# Editing a minibinder against bacterial metallothionein

Target, a bacterial metallothionein: MSMTTAILESTLTCPQCGHARQETMPTDACQFFYECERCKTVLSPKAGDCCVFCSYGTVKCPPMQAQRGCCG

Starting binder: SSWKRMIRELIDHIDDLEKIFPEARMLAKNIKNALEELIRILKKMGREVSDRVIDMVEDIRDDAEEMEKDPNISAKEVADRVRRRLREVLAN

Modelled complex:
């Protein structure tokens, strides 16, 4: 898929309680805060990651998919 | 408190955002989006967060939106201003 359409769906897994939820990612920005709906922990990215999807999701956020890297 | 921790984390993350988005417009846009998420969470916390804190963060979000539209602002000024204003919120 050389001209790949960005994948907009990612499954976020809360590192605190293990709850997983499929989310539709923003297409034009990195999401920094995310509240787990189960345990109410507010997640932020790991050091060096641009967004919670890069830290805890199944795919990188759309801006980083196009550039093939999210903060290294 | 948990809201103060979130603000401290955002202040620290601005350094990472500057490296990721060295262009002022994209940096301001991403800061604005982070602040919008923060505001949503703060409003859900109810009485744990004062109206003054929420108002101050909303003002910073509006400033980031204006900086996103400013063709002459530098990324350094965007980051410096947002860090300074977020530190002011922590002083409350």
């Amino acid at each position: 898929m050389s001209m790949t359409t960005a994948i907009l769906e990612s499954t976020l897994t809360c590192p605190q309680c293990g709850h997983a939820r499929q989310e539709t990612m923003p297409t034009d920005a990195c999401q920094f805060f995310y509240e787990c709906e189960r345990c109410k922990t507010v997640l932020s990215p790991k050091a060096g990651d641009c967004c919670v999807f890069c830290s805890y999701g199944t795919v990188k956020c759309p801006p980083m998919q196009a550039q093939r890297g999210c903060c290294g | 408190s948990s809201w103060k921790r979130m603000i401290r984390e955002l202040i620290d993350h601005i350094d990472d955002l500057e490296k990721i988005f060295p262009e002022a417009r994209m940096l301001a846009k991403n800061i604005k989006n982070a602040l919008e998420e923060l505001i949503r969470i703060l409003k859900k916390m109810g009485r744990e967060v004062s109206d003054r804190v929420i108002d101050m963060v909303e003002d910073i979000r509006d400033d980031a939106e204006e900086m996103e539209k400013d063709p002459n602002i530098s990324a350094k000024e965007v980051a410096d201003r947002v860090r300074r204003r977020l530190r002011e919120v922590l002083a409350n």

All structures and effects on binding described here are computed by a model, not measured.

## Trial 1: E37->D

The edit E37->D, in the binder's second helix, is computed to be neutral relative to the starting design. The glutamate only grazes target Q31 and F33. Aspartate keeps the negative charge on a side chain one carbon shorter and rests against target F33. Elsewhere, binder H13 gains contact with target P45, and binder A34 with target F32. Added contacts do not necessarily add up to stronger predicted binding, and the edit is not kept.

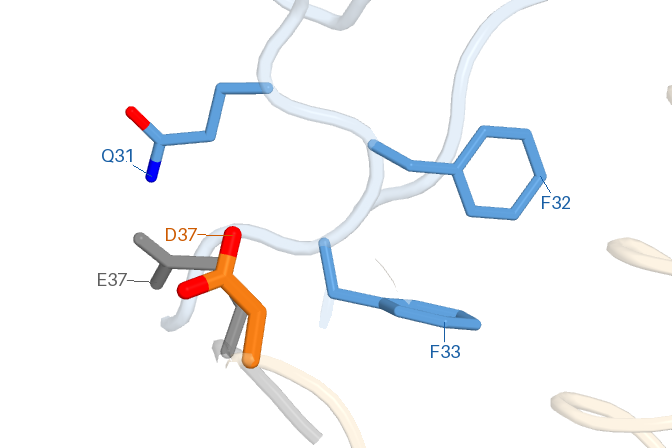
The edit E37->D, with the old side chain in gray, the new one in orange, and target Q31, F32 and F33 in blue. Each close-up shows one of several predicted models, with close polar atoms joined by dashes; the discussion ignores those that don't recur across predictions.

## Trial 2: L10->F

In the binder's first helix, L10->F leaves predicted binding about the same. Leucine lies against two neighboring aromatic residues of a target loop, F32 and F33, and phenylalanine touches the same pair. The site appears to have room for a ring, but an aliphatic side chain seems to supply the nonpolar contact equally well. The binder retains L10.

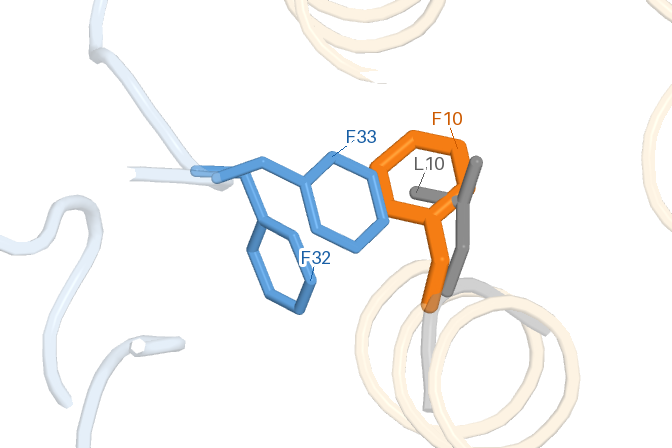
The edit L10->F beside target F32 and F33.

## Trial 3: H13->K/E37->H

Together, H13->K/E37->H are expected neither to help nor to hurt. In the first helix, binder H13 contacts target F32 and C50. Lysine keeps the F32 contact, gives up C50, and forms a hydrogen bond to the backbone of target D49, as its long, flexible side chain with a terminal donor is well able to do. In the second helix, histidine at binder position 37 settles against target Q31, which the glutamate only brushed.

The two edits could each be neutral or could offset one another, and this trial cannot tell which. Neither is carried forward.

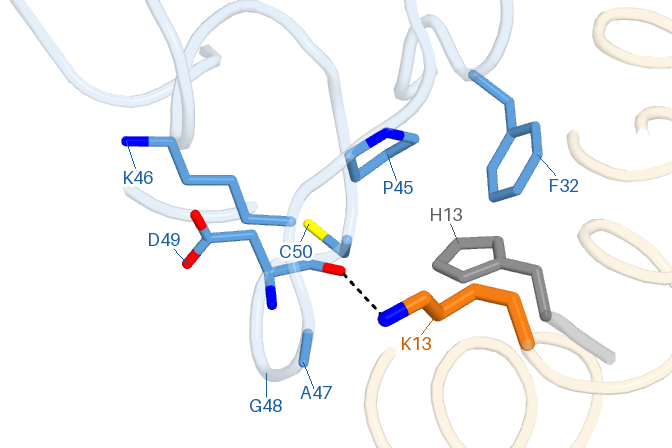
The edit H13->K with target F32 and the stretch from P45 to C50.

## Trial 4: H13->N

By the score, H13->N is level with the starting design. Asparagine is polar like histidine but smaller, and it keeps the contact with target F32 while losing the one with C50. Both replacements at binder position 13 have now dropped that contact without a clear net cost, which suggests that it contributes little in the starting design. Histidine stays.

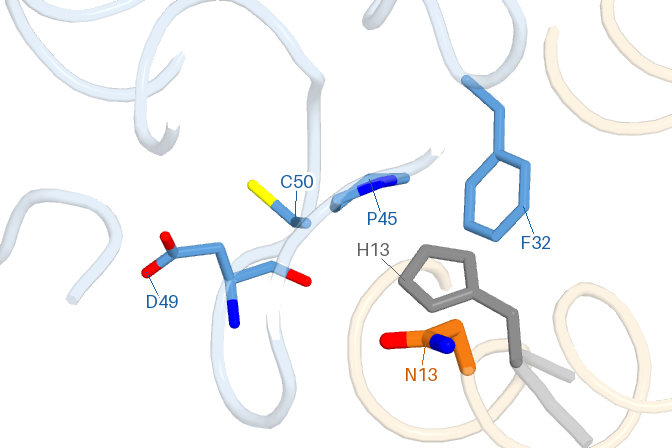
The edit H13->N near target F32, P45, D49 and C50.

## Trial 5: E9->K

The charge reversal E9->K, in the first helix, is predicted to make no appreciable difference to binding. The binder's glutamate forms a hydrogen bond with target S44. Lysine loses that bond and instead leans on target F32, a plausible partner for the hydrocarbon portion of its side chain. The exchange may be an even one, or neither contact may matter much. The edit is set aside.

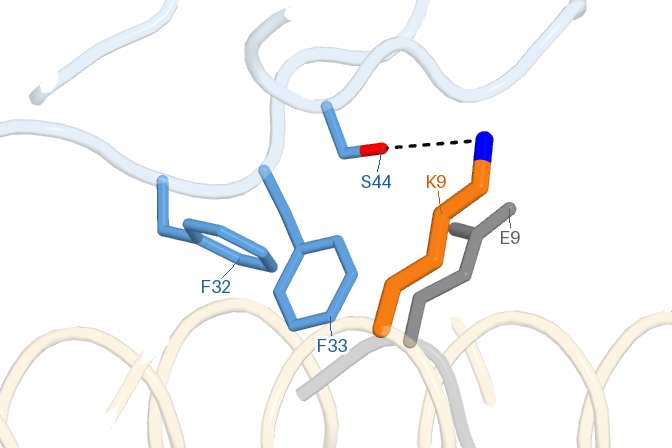
The edit E9->K with target F32, F33 and S44.

## Trial 6: M6->F

Near the start of the first helix, M6->F is computed to be neutral. Methionine sits against target F33 and V42, a nonpolar patch formed by a loop residue and a strand residue. Phenylalanine reaches both as well, but binder L10, one helical turn away, loses its contact with target F33. The bulkier ring seems to be accommodated without benefit, and the starting design remains the best design so far.

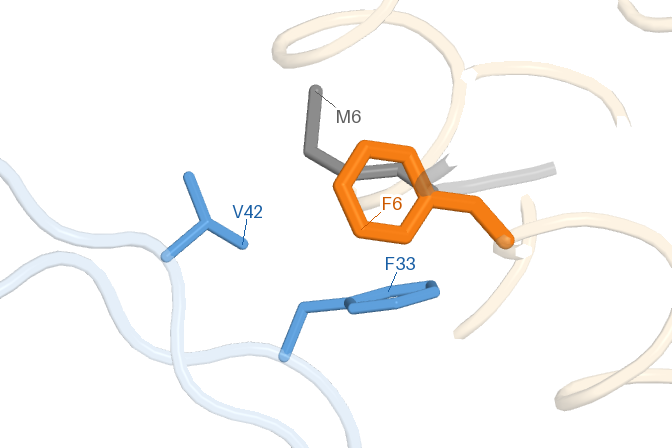
The edit M6->F next to target F33 and V42.

## Trial 7: L10->I

With L10->I, predicted binding is essentially unchanged. Isoleucine has the same size as leucine but branches closer to the backbone, and it contacts the same target residues, F32 and F33. Taken with trial 2, this suggests that binder position 10 accepts sizeable hydrophobic side chains of several shapes. Leucine is retained.

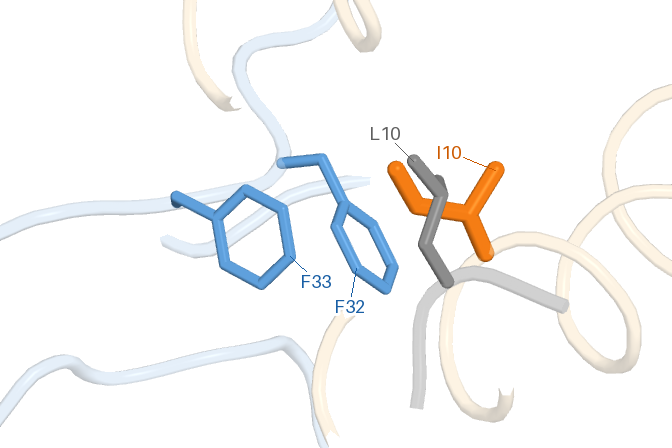
The edit I10 in place of L10, written L10->I, beside target F32 and F33.

## Trial 8: I20->A

At the end of the first helix, I20->A is predicted to strengthen binding greatly. Isoleucine contacts only target C50. Alanine keeps that contact, also meets M64 in a target helix, and forms a hydrogen bond through its own backbone to target Q67. The effect extends along the binder's helix: H13 leaves target C50, comes to rest against P45, and forms hydrogen bonds to the backbone of target P45 and K46.

A reasonable inference is that the branched isoleucine holds the helix away from the target, while a single methyl group lets it seat more closely. A smaller side chain can thus improve contacts made by residues some distance away. The edit is kept, giving a new best design so far.

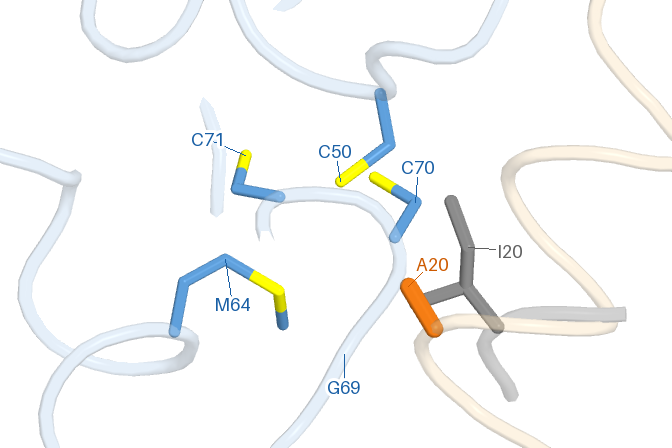
The edit I20->A with target C50, M64, G69, C70 and C71.

## Trial 9: F21->L

Made on the design carrying A20, F21->L is computed to be unfavorable. Binder F21 lies in the loop after the first helix, where it now contacts target C30, P63 and M64. Leucine loses these partners and touches target C71 instead, and the binder shifts on the target. Binder H13 returns to target C50, losing its contact with P45 and its hydrogen bonds to the P45 and K46 backbone. New contacts from binder E9 to target F32 and from binder L17 to target C71 do not make up the difference.

A broad aromatic face suits proline and sulfur-containing side chains, so the ring probably helps hold this end of the binder in place. F21 stays.

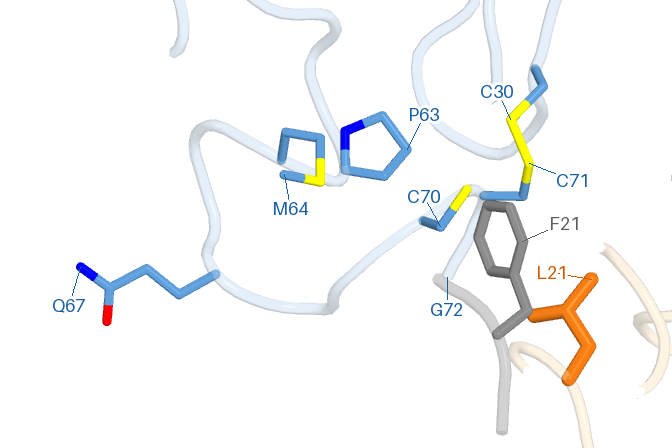
The edit F21->L among target residues including C30, P63, M64 and C71.

## Trial 10: K29->H/I41->L

The paired edits K29->H/I41->L, both in the second helix, are expected to help binding. Binder K29 forms a salt bridge with target D28, whereas histidine forms a hydrogen bond to that residue's backbone. At binder position 41, leucine contacts target F33 and V42, just as isoleucine does. Binder N33 also gains a contact with target A29.

Leucine generally suits a helix better than isoleucine and may fit the nonpolar patch more comfortably, while a salt bridge exposed to water is often worth little. Neither edit is tested alone, however, so the gain belongs to the pair. Both join A20 in the best design so far.

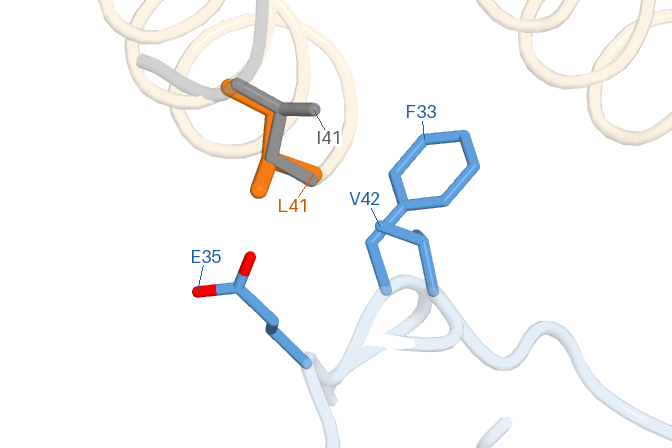
The edit I41->L with target F33, E35 and V42.

## Trial 11: R5->K/D16->T

In the first helix, R5->K/D16->T is predicted to weaken binding. Binder R5 donates a hydrogen bond to the backbone of target V42, but lysine, despite its matching charge, finds no stable partner. Binder D16 lies against target G48 and forms a hydrogen bond to its backbone, whereas threonine touches target C50 instead.

Other binder residues rearrange too. H13 trades its hydrogen bonds to the target P45 and K46 backbone for contact with C50 and a bond to its backbone, and E9 shifts its packing from target S44 to F32. Disruption of this series of backbone hydrogen bonds is a likely cause, though the loss cannot be assigned to either edit alone. Both are discarded.

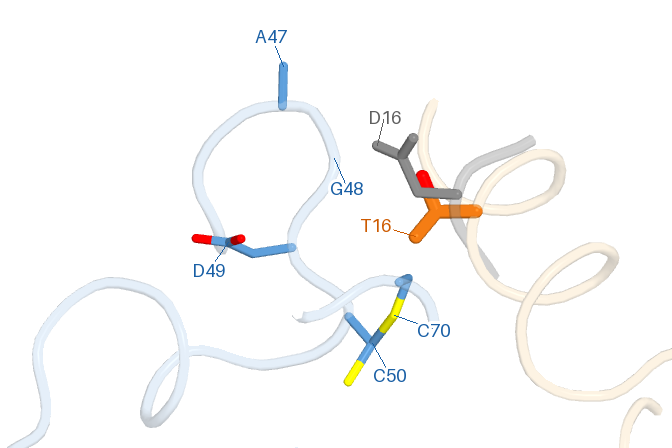
The edit D16->T near target A47, G48, D49, C50 and C70.

## Trial 12: M6->F

Tried on the binder that now carries A20, H29 and L41, M6->F is inferior by the score. Both side chains again contact target F33 and V42, and the differences lie elsewhere. Binder E37 moves its packing from target F33 to F32, binder A34 loses target F32, and binder E9 no longer rests against target S44.

The same edit is neutral in trial 6. The interface may now have less room for a rigid ring, which would explain the disturbance around it. An edit's effect depends on the design that receives it, and here M6 is retained.

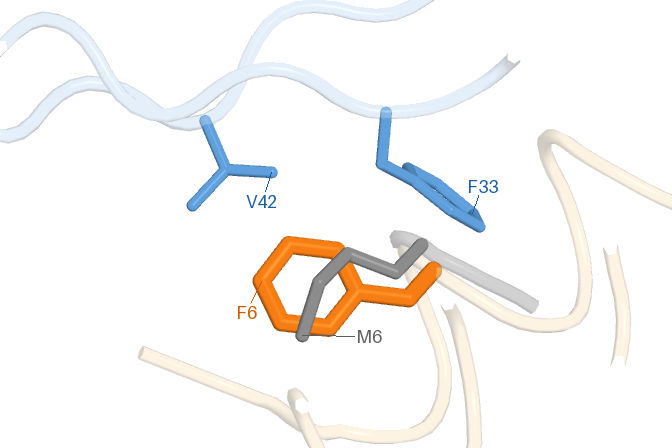
The edit M6->F with target F33 and V42.

## Trial 13: M6->I

At the same position, M6->I is expected to hurt binding. Methionine spans target F33 and V42, while the shorter, branched isoleucine reaches only F33. Binder E37 also loses its contact with target Q31. Since phenylalanine reaches both partners and still fares worse in this design, reach alone is an incomplete explanation. Methionine's combination of length and flexibility is probably what suits the patch, and it stays.

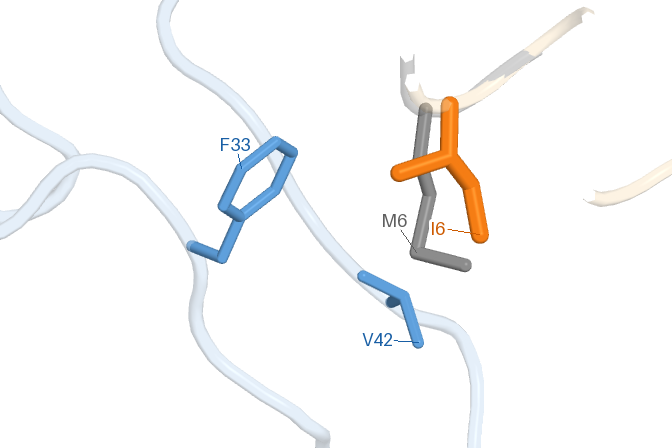
The edit M6->I beside target F33 and V42.

## Trial 14: L17->F

The edit L17->F, in the first helix, is computed to be favorable. Leucine contacts only target C50, whereas phenylalanine touches both C50 and F32, linking two separate loop segments of the target. Binder A20 loses its own contact with target C50.

The larger ring plausibly fills space that leucine leaves open and gives target F32 an aromatic partner. Placement seems to matter, since the same substitution at binder position 10 reaches no new partner and brings no gain. F17 is carried forward in the best design so far.

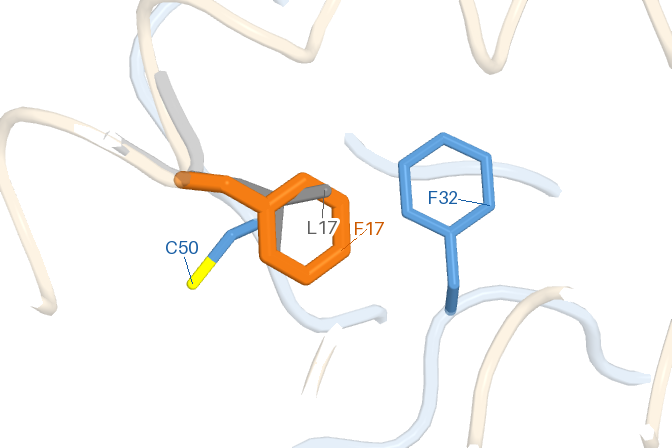
The edit L17->F with target F32 and C50.

## Trial 15: E37->R

In the second helix, E37->R is on a par with the best design so far by the score. By this stage, binder E37 lies against target Q31 and F33 and forms hydrogen bonds to the backbone of F32 and F33. Arginine keeps only the Q31 contact, while binder L10 regains contact with target F33. The contacts do not readily explain why losing those bonds costs so little. As with aspartate and the histidine-containing pair earlier, there is no clear change, and E37 is retained.

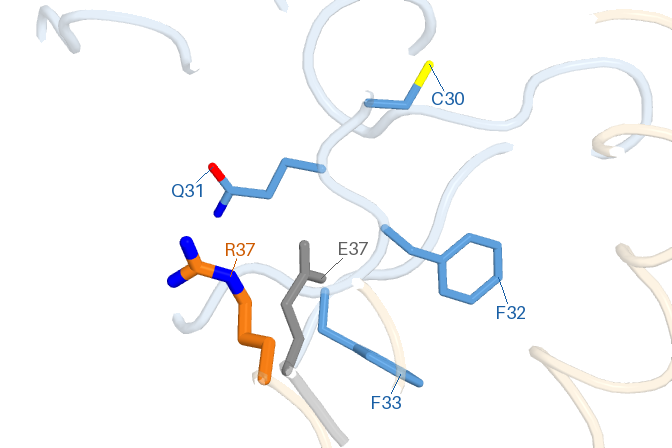
The edit E37->R alongside target C30, Q31, F32 and F33.

## Trial 16: L10->G

The edit L10->G is predicted to weaken binding severely. Binder L10 presses against target F32, but glycine has no side chain and makes only a glancing contact. The edit probably leaves a gap beside the target's ring, and glycine's flexibility may also destabilize the first helix. Phenylalanine and isoleucine, both tolerated here in the starting design, preserve the hydrophobic bulk that glycine removes. A position that accepts similar residues can therefore still be important. The edit is not kept.

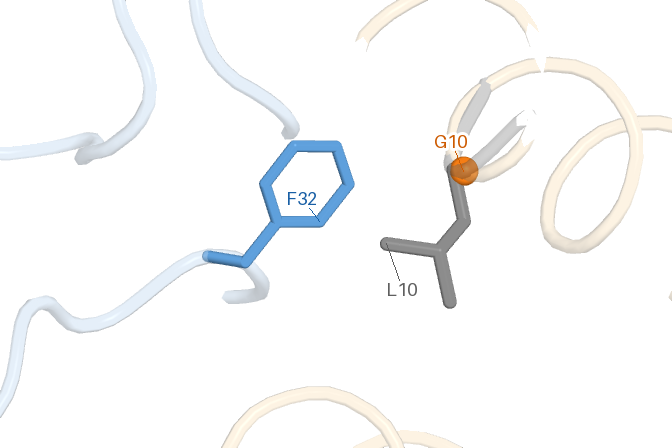
The edit L10->G next to target F32.

## The final design: L17->F/I20->A/K29->H/I41->L

The best design overall is the one from trial 14, which combines L17->F/I20->A/K29->H/I41->L. It is predicted to bind far more strongly than the starting design, and its interface is modelled with confidence.

Final binder: SSWKRMIRELIDHIDDFEKAFPEARMLAHNIKNALEELIRLLKKMGREVSDRVIDMVEDIRDDAEEMEKDPNISAKEVADRVRRRLREVLAN

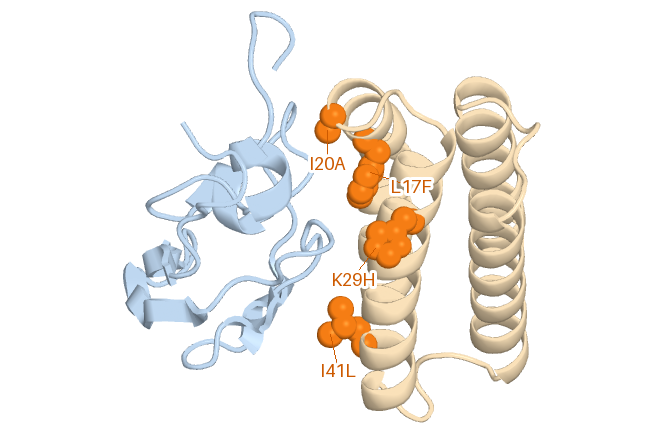
The whole final complex, with the target in pale blue, the binder in pale orange, and the side chains that differ from the start as orange spheres.

## What this target wants from a binder

The predictions favor hydrophobic cover for target F32, F33 and V42, supplied by two binder helices. Binder L10, F17 and A34 surround target F32, binder M6, L38 and L41 meet F33, and M6 and L41 also reach V42. Position 6 does best with flexible methionine, position 10 with a sizeable nonpolar side chain, and position 17 with an aromatic ring that also reaches target C50. Further along the binder, the predictions favor a small residue at position 20, followed by an aromatic one at 21 against target C30, P63 and M64.

Around these contacts, the favored polar groups mostly engage the target's backbone: binder R5 bonds to target V42, H13 to P45 and K46, D16 to G48, and N30 and N33 to C30. Binder H29, which bonds to the target D28 backbone, is supported only as a pair with L41. Binder position 37 tolerates either charge, while positions 9 and 13 are tolerant in the starting design and are not retested later.

The predictions argue against glycine at binder position 10, bulky isoleucine at 20, leucine at 21, and the combination of lysine at 5 with threonine at 16. Once A20, H29 and L41 are in place, they also disfavor phenylalanine or isoleucine at position 6.